Engineer: What surface of the target does this nanobody cover?

Analyst: The strands and a connecting loop near the C-terminus of CcmA, a cell shape determination protein from unclassified Pelagibacteraceae. Every structure and binding effect here is computed, not measured.

Engineer: The target sequence is MSIFGNKEKEQNSSEEKFTFPHASEDQVNQSTLAQDIQIHGSVEAKDYINFDGSITGTIKAKTVNLGRSSYVKGSVTADQITVEGEVDGDIQGKDVYIKSSAKIKGTIRYSNIDIQDGSIINADLTIS

The starting binder, numbered sequentially rather than by an antibody scheme, is QVQLQESGGGLVQPGGSLRLSCAASGSGIRILLMGWYRQTPGNQRELVATINNAGRTSYADSLKGRFTISRENAENTVYLQMNSLKPEDTAIYYCKYLLSSGTGRAYNYWGQGTQVTVSS

Predicted structure:
């Protein structure tokens, strides 16, 4: 059962598919987890995760976007990672974008990194 | 008030070498990341090399093996050793430091740039 979530109704996608993804990419999946979600464990998707909740554990996808309300304790792994929220642990990505609202403790492993002014960085910056 | 001062640029023949330096001055400086970028007219600045606070380095793929970034531990100074220079290396070279303030917030600072010209 797919993004239609089930089809049942719900929310699952509070947004139906005709209003949500990029218009031309019918094979790109986006998983959105809103700010009221709390997870202990792992979240993995093939393509995109948009995360705004709280997790203790791991997040893995091709692209991970951590919104301003996000809190991650654990690890985030993706090819592209954008952080607007708070991470306590490890970030590992090829292209890592740290926005001015971000707060990071621990380690950031990257091939390329862009850090906006004003972010709070209490982390080791390690090229991987 | 943090200021960055690059030096070491100039005119050199193809195959030659130059060593750029960049010193950061100011009180209360805590350096998170240092790097060198370069820019040709009409183009955006491109990454050349970075070095983090633990001394780990990274280089643009096309420059691997010819350029070496290094730092002086206690002097807030970063260097770029450029060997086997080619005409396409001609550019303005900028240092960039990512610094942490006393509140833990990070800020980017750019030098004013130093010209490197490689021509016969």
């Amino acid at each position: 059962m797919s993004i239609f979530g089930n089809k049942e109704k719900e929310q699952n996608s509070s947004e139906e598919k005709f209003t949500f993804p990029h218009a031309s990419e019918d094979q790109v999946n986006q998983s959105t987890l809103a700010q009221d979600i709390q997870i202990h464990g792992s979240v993995e998707a093939k393509d995109y995760i948009n995360f705004d909740g709280s997790i203790t554990g791991t997040i893995k996808a091709k692209t991970v976007n951590l919104g301003r309300s996000s809190y991650v304790k654990g690890s985030v792994t993706a090819d592209q990672i954008t952080v607007e929220g708070e991470v306590d642990g490890d970030i590992q990505g090829k292209d890592v974008y740290i926005k001015s609202s971000a707060k990071i403790k621990g380690t950031i492993r990257y091939s390329n990194i862009d850090i906006q002014d004003g972010s709070i960085i209490n982390a080791d910056l390690t090229i991987s | 008030q943090v200021q960055l001062q690059e030096s070491g640029g100039g005119l050199v023949q193809p195959g030659g070498s130059l060593r750029l330096s960049c010193a950061a001055s100011g009180s209360g400086i805590r350096i998170l990341l240092m790097g060198w970028y370069r820019q040709t007219p009409g183009n955006q600045r491109e990454l050349v090399a970075t070095i983090n606070n633990a001394g780990r380095t990274s280089y643009a793929d096309s420059l691997k093996g010819r350029f070496t970034i290094s730092r002086e531990n206690a002097e807030n100074t970063v260097y770029l050793q450029m060997n086997s220079l080619k005409p396409e290396d001609t550019a303005i070279y900028y240092c960039k430091y990512l610094l942490s303030s006393g509140t833990g917030r990070a800020y980017n600072y750019w030098g004013q740039g130093t010209q490197v010209t490689v021509s016969s």

Where do they meet?

Analyst: The binder's CDR3 runs along target residues I115 to I121, its CDR2 meets L125 and I127, and its CDR1 touches I121. Each mutant is compared with the baseline, the best design so far.

Engineer: Should T50→S, L98→S and N108→L together bind worse than the baseline?

Analyst: Yes, far worse by prediction, with no reliable pose. In the baseline, the binder's T50 grazes I127, L98 rests against I115, and N108 hydrogen-bonds to D117 and the I115 backbone. Serine offers less hydrophobic surface and leucine's side chain cannot hydrogen-bond, but the effects are inseparable.

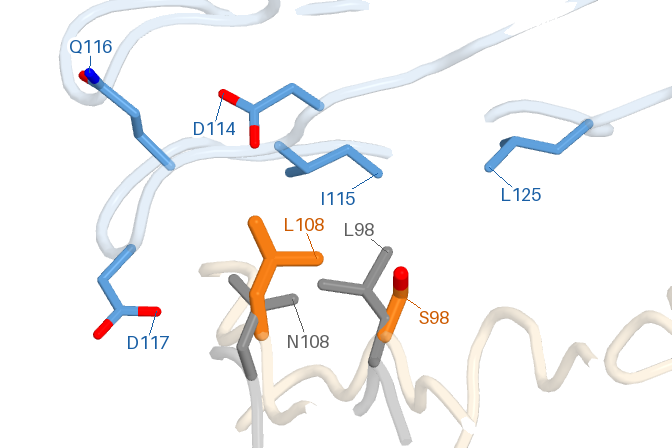
N108→L and L98→S near target I115, D117 and L125, with old side chains gray, new ones orange and target residues blue. Dashes in these pictures mark polar contacts in a single prediction; some don't hold up in repeat predictions, and the text doesn't count them.

Engineer: Would S58→K in CDR2 tighten or loosen the grip?

Analyst: Loosen it greatly, the prediction says, leaving no trustworthy pose. The small serine sits against the target's I127, where a long, charged lysine may not fit.

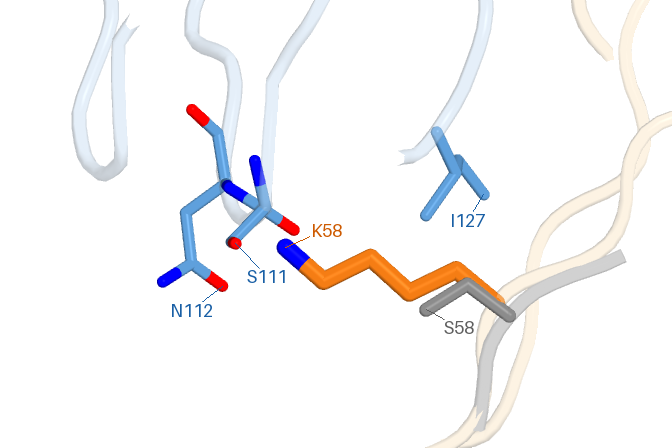
S58→K, overlaid on the baseline pose, near target S111, N112 and I127.

Engineer: Do L33→S, T57→I and G104→R reduce binding?

Analyst: Yes, predicted binding falls sharply, and the binder's placement is uncertain. Its L33 had brushed Y110, I113 and L125, T57 had brushed I127, and G104 had a backbone hydrogen bond with I121. Replacing glycine could strain that backbone, though no change is isolated.

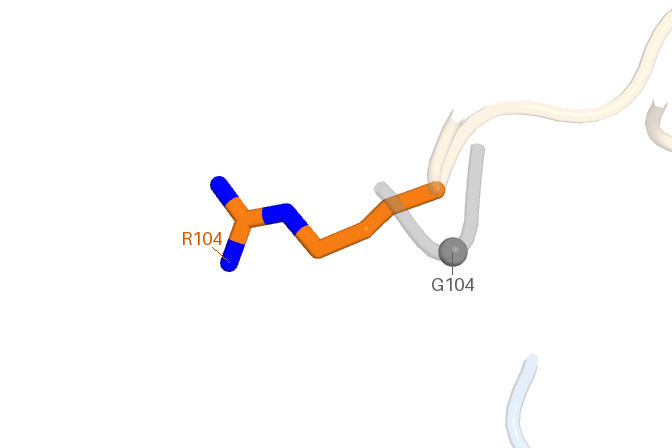
G104→R, overlaid on the baseline pose, with no target residue close enough to draw.

Engineer: Tag L33→I, T50→Y and G104→S: better, worse or tie.

Analyst: Far worse in the model, again without a dependable pose. Branching at 33 and a ring at 50 could disturb light contacts with the target's L125 and I127, or the glycine may be missed.

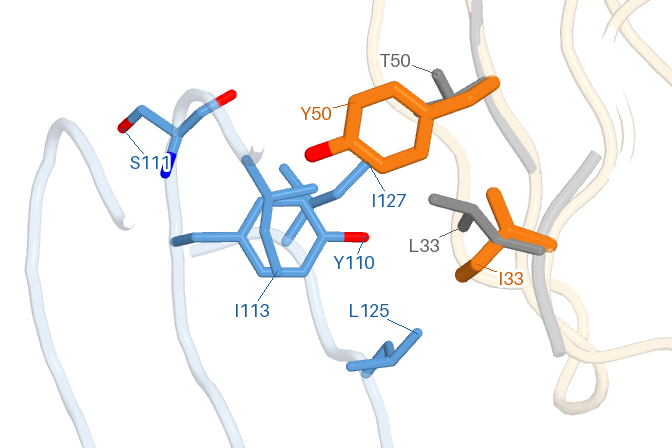
T50→Y and L33→I, overlaid on the baseline pose, near target Y110, I113, L125 and I127.

Engineer: Do A54→K, R56→K and S58→G improve or spoil binding?

Analyst: They improve predicted binding and become the baseline. The binder's A54 had no steady partner, whereas K54 forms a salt bridge with D124. K56 settles against T126, which arginine only skimmed, while G58 eases off I127. Charge pairing is a plausible contributor, but the credit belongs to the set.

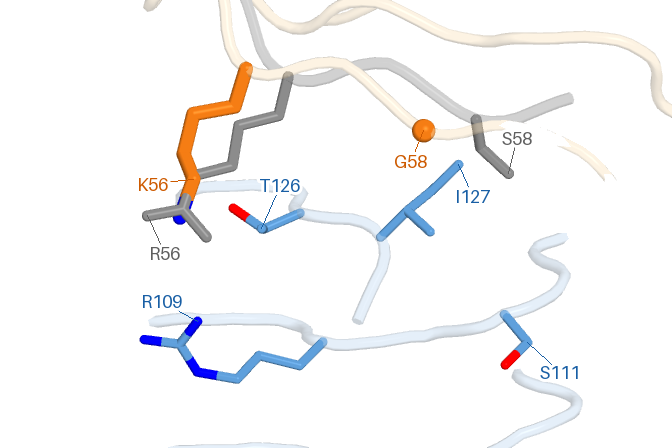
R56→K and S58→G near target R109, S111, T126 and I127.

Engineer: Should R105→K in CDR3 bind worse?

Analyst: No, it is expected to bind about the same, so R105 stays. Lysine still lies against the target's G118 but loses the hydrogen bond to its backbone and the packing on I120. The binder's Y107 also slips from G118. Those contacts seem dispensable here.

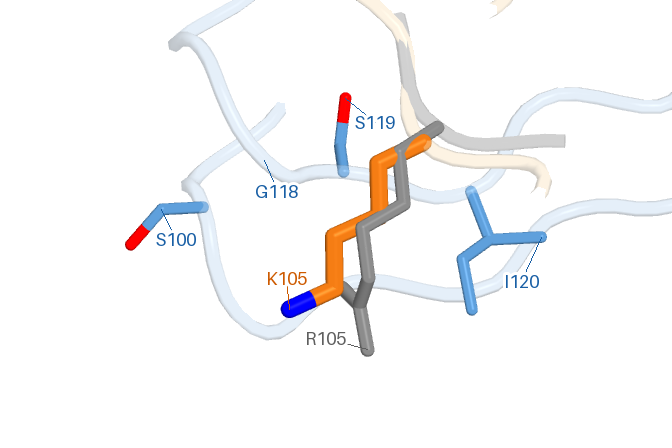
R105→K near target G118, S119 and I120.

Engineer: Would L32→I, K54→N and G58→S tighten or loosen the grip?

Analyst: Loosen it, by prediction. The binder's residue 32 shifts from I121 to L125, and serine restores packing on I127, but neutral N54 loses the D124 salt bridge. That fits a useful charge at 54 without proving it.

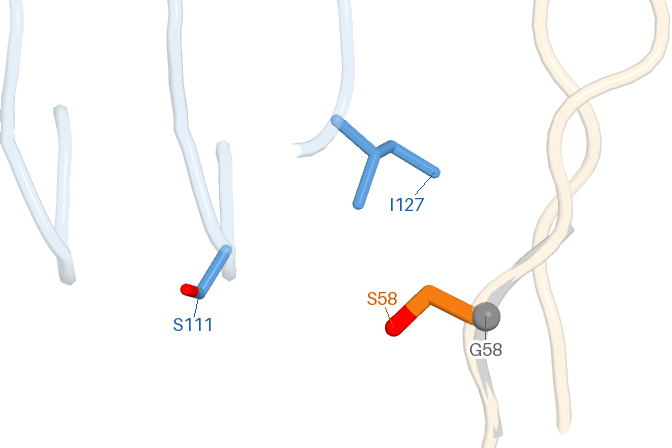
G58→S near target S111 and I127, with the old binder overlaid on the new pose.

Engineer: Does Y59→V in CDR2 reduce binding?

Analyst: No, computed binding increases, and V59 joins the baseline. Tyrosine and valine both only graze the target's I127, so contacts don't explain the gain.

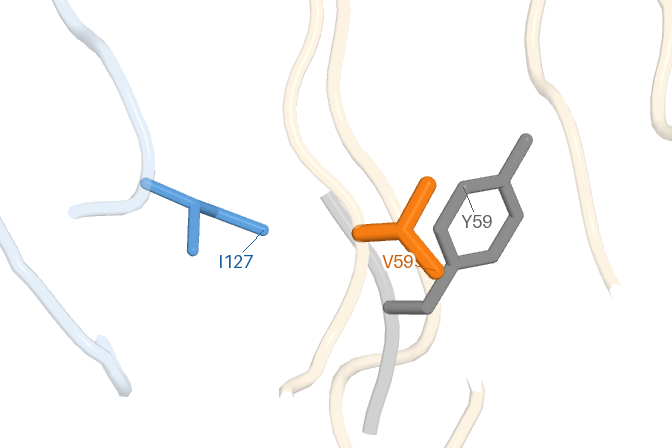
Y59→V beside target I127.

Engineer: Better, worse or tie for V59→L?

Analyst: Worse, as modelled, so valine stays. Leucine touches the target's I127 just as faintly. Valine's preference for extended backbone might explain why it beats both leucine and tyrosine.

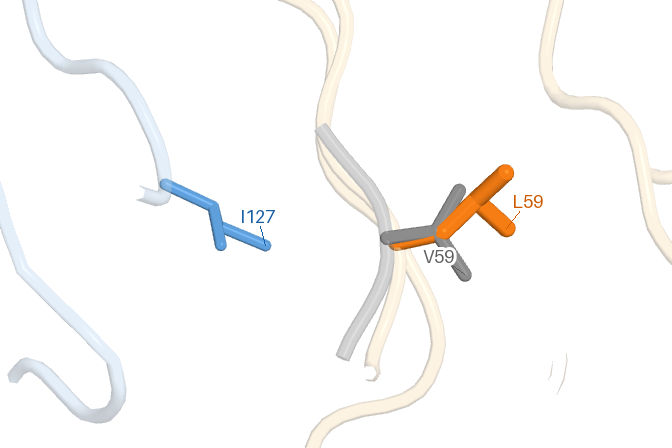
V59→L beside target I127.

Engineer: Does T57→P improve or spoil binding?

Analyst: It is predicted to improve it, and is carried forward. Neither residue holds a steady target contact. Proline restricts backbone motion, so it may help by stiffening CDR2.

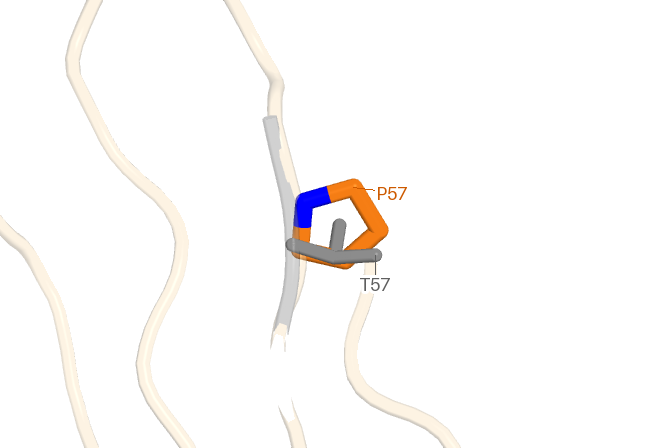
T57→P, with no target residue close enough to draw.

Engineer: Should N52→V, K54→Y and Y107→R bind worse than this baseline?

Analyst: Yes, much worse in the prediction. The binder's V52 trades a hydrogen bond to the L125 backbone for packing, Y54 loses D124, and R107 keeps D117 but leaves G118. T50 also stops packing on Y110, and K56 on T126. The damage may well be shared.

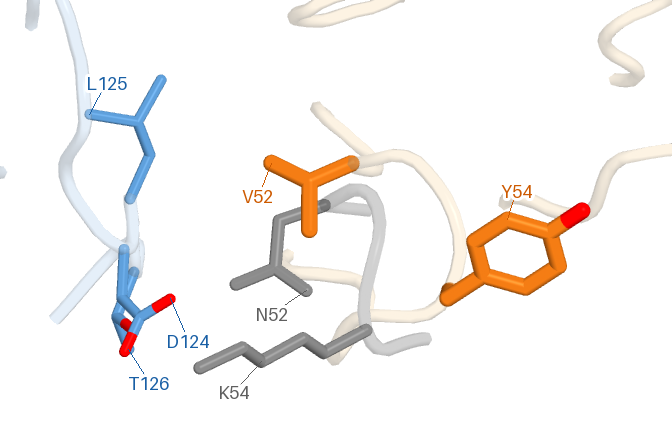
N52→V and K54→Y near target D124, L125 and T126.

Engineer: Would L33→V, K54→Y and G58→Y tighten or loosen the grip?

Analyst: The modelled grip loosens greatly. The binder's shorter V33 loses L125, and Y54 replaces the D124 salt bridge with a hydrogen bond. Y58 gains packing on I127 and A106 on I121, but framework L47 leaves Y110 and I127, and T50 loses its hydrogen bond to Y110. Bulk at 58 may displace those neighbours.

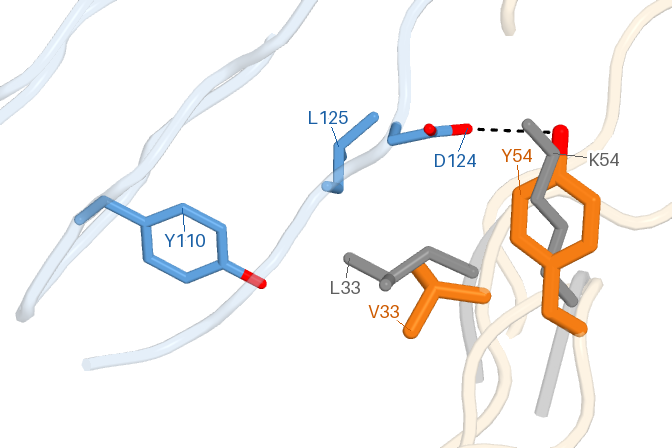
K54→Y and L33→V near target Y110, D124 and L125.

Engineer: Does T50→E reduce binding?

Analyst: Yes, it reduces predicted binding. Glutamate keeps threonine's hydrogen bond and packing with the target's Y110 and also reaches I127, but the binder's L47 comes off Y110. A charge among these largely hydrophobic groups is probably costly.

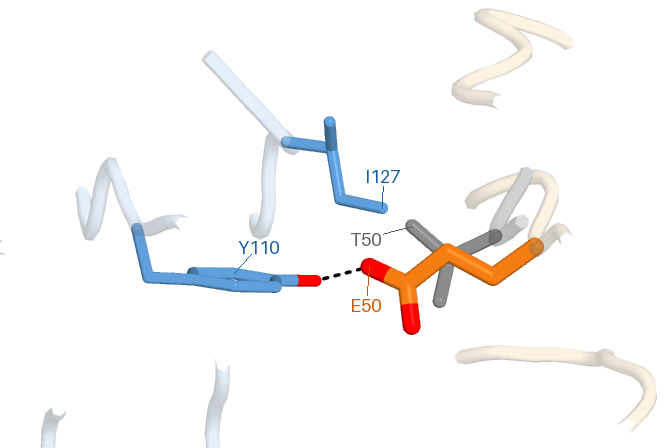
T50→E near target Y110 and I127.

Engineer: Tag G104→H, A106→G and N108→S.

Analyst: Far worse, as computed, with no credible pose. The binder's G104 now only skims S119 to I121, but A106 pairs its backbone with G118 and S119, and N108 bonds to I115 and D117. A flexible glycine and a shorter serine might unsettle that pairing.

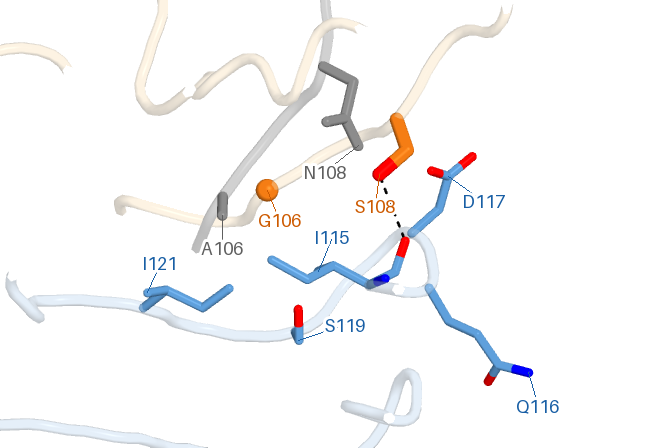
A106→G and N108→S near target I115, D117, S119 and I121.

Engineer: Does L98→F in CDR3 improve or spoil binding?

Analyst: It spoils predicted binding badly. Phenylalanine keeps leucine's contact with the target's I115 and adds I121. More contact need not mean better fit, and the rigid ring may be too large here.

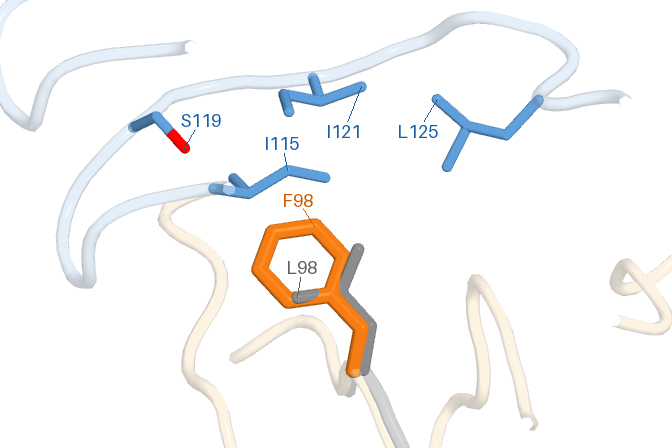
L98→F near target I115, S119, I121 and L125.

Engineer: Should N108→R bind worse?

Analyst: Yes, it is expected to. Arginine keeps the backbone-mediated bonds to the target's I115 and D117, packs on I115 and Q116, and forms salt bridges with D114 and D117 in place of asparagine's hydrogen bond to D117. These contacts don't explain the loss, though immobilizing a long side chain has a cost.

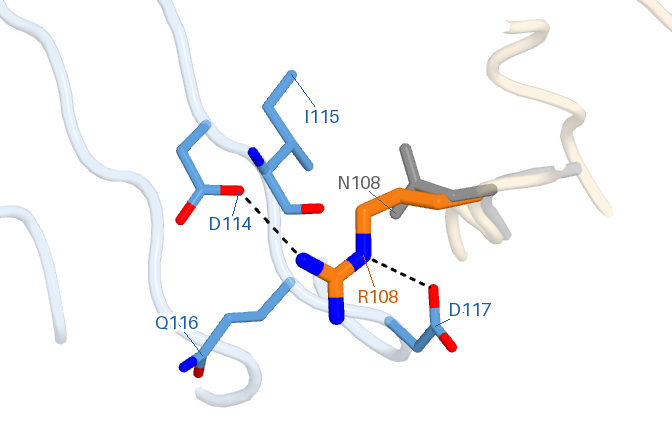
N108→R near target D114, I115, Q116 and D117.

Engineer: Would G104→Y, R105→K and N108→Q tighten or loosen the grip?

Analyst: Loosen it greatly, in the model. The binder's Y104 gains a backbone bond with I121 and packing on N122, while L32 gains I121 and L47 gains N112. However, K105 only brushes G118 to I120, and Q108 loses the side-chain bond to D117. Since R105→K alone is tolerated, suspicion falls on the other changes or the combination.

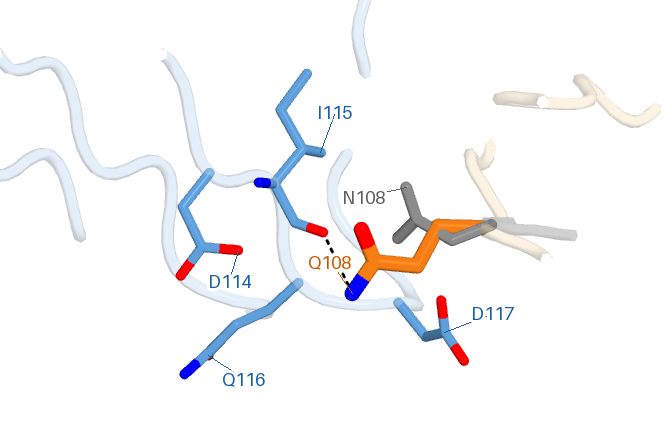
N108→Q near target D114, I115, Q116 and D117.

Engineer: Which design is best overall?

Analyst: The one carrying A54→K, R56→K, T57→P, S58→G and Y59→V, all in CDR2. It has a confidently modelled interface and is predicted to bind far better than the start.

Its sequence is QVQLQESGGGLVQPGGSLRLSCAASGSGIRILLMGWYRQTPGNQRELVATINNKGKPGVADSLKGRFTISRENAENTVYLQMNSLKPEDTAIYYCKYLLSSGTGRAYNYWGQGTQVTVSS

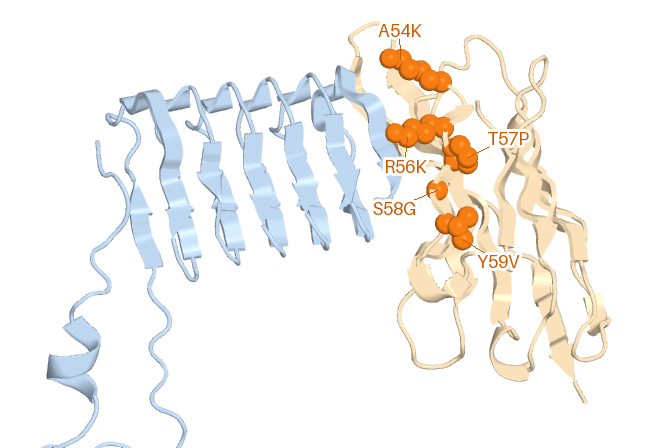
The final complex, target pale blue and binder pale orange, with side chains that differ from the start as orange spheres.

Engineer: What does this target want from a binder?

Analyst: The predictions favor a CDR3 that pairs with the target's backbone, through A106 at G118 and S119, and a compact, polar N108 at I115 and D117. They favor leucine at 98 against I115, with Y107 beside D117 and G118 and either arginine or lysine at 105.

Elsewhere, the favored binder places hydrophobic L33 on L125, L47 on Y110 and I127, and small, neutral T50 on Y110. N52 bonds to the L125 backbone, positive K54 meets D124, and K56 rests on T126, followed by proline, glycine and valine.

The predictions argue against lysine at 58, glutamate at 50, leucine at 59, phenylalanine at 98 and arginine at 108. Replacing L33 or G104 also looks risky, though that evidence comes only from combined changes.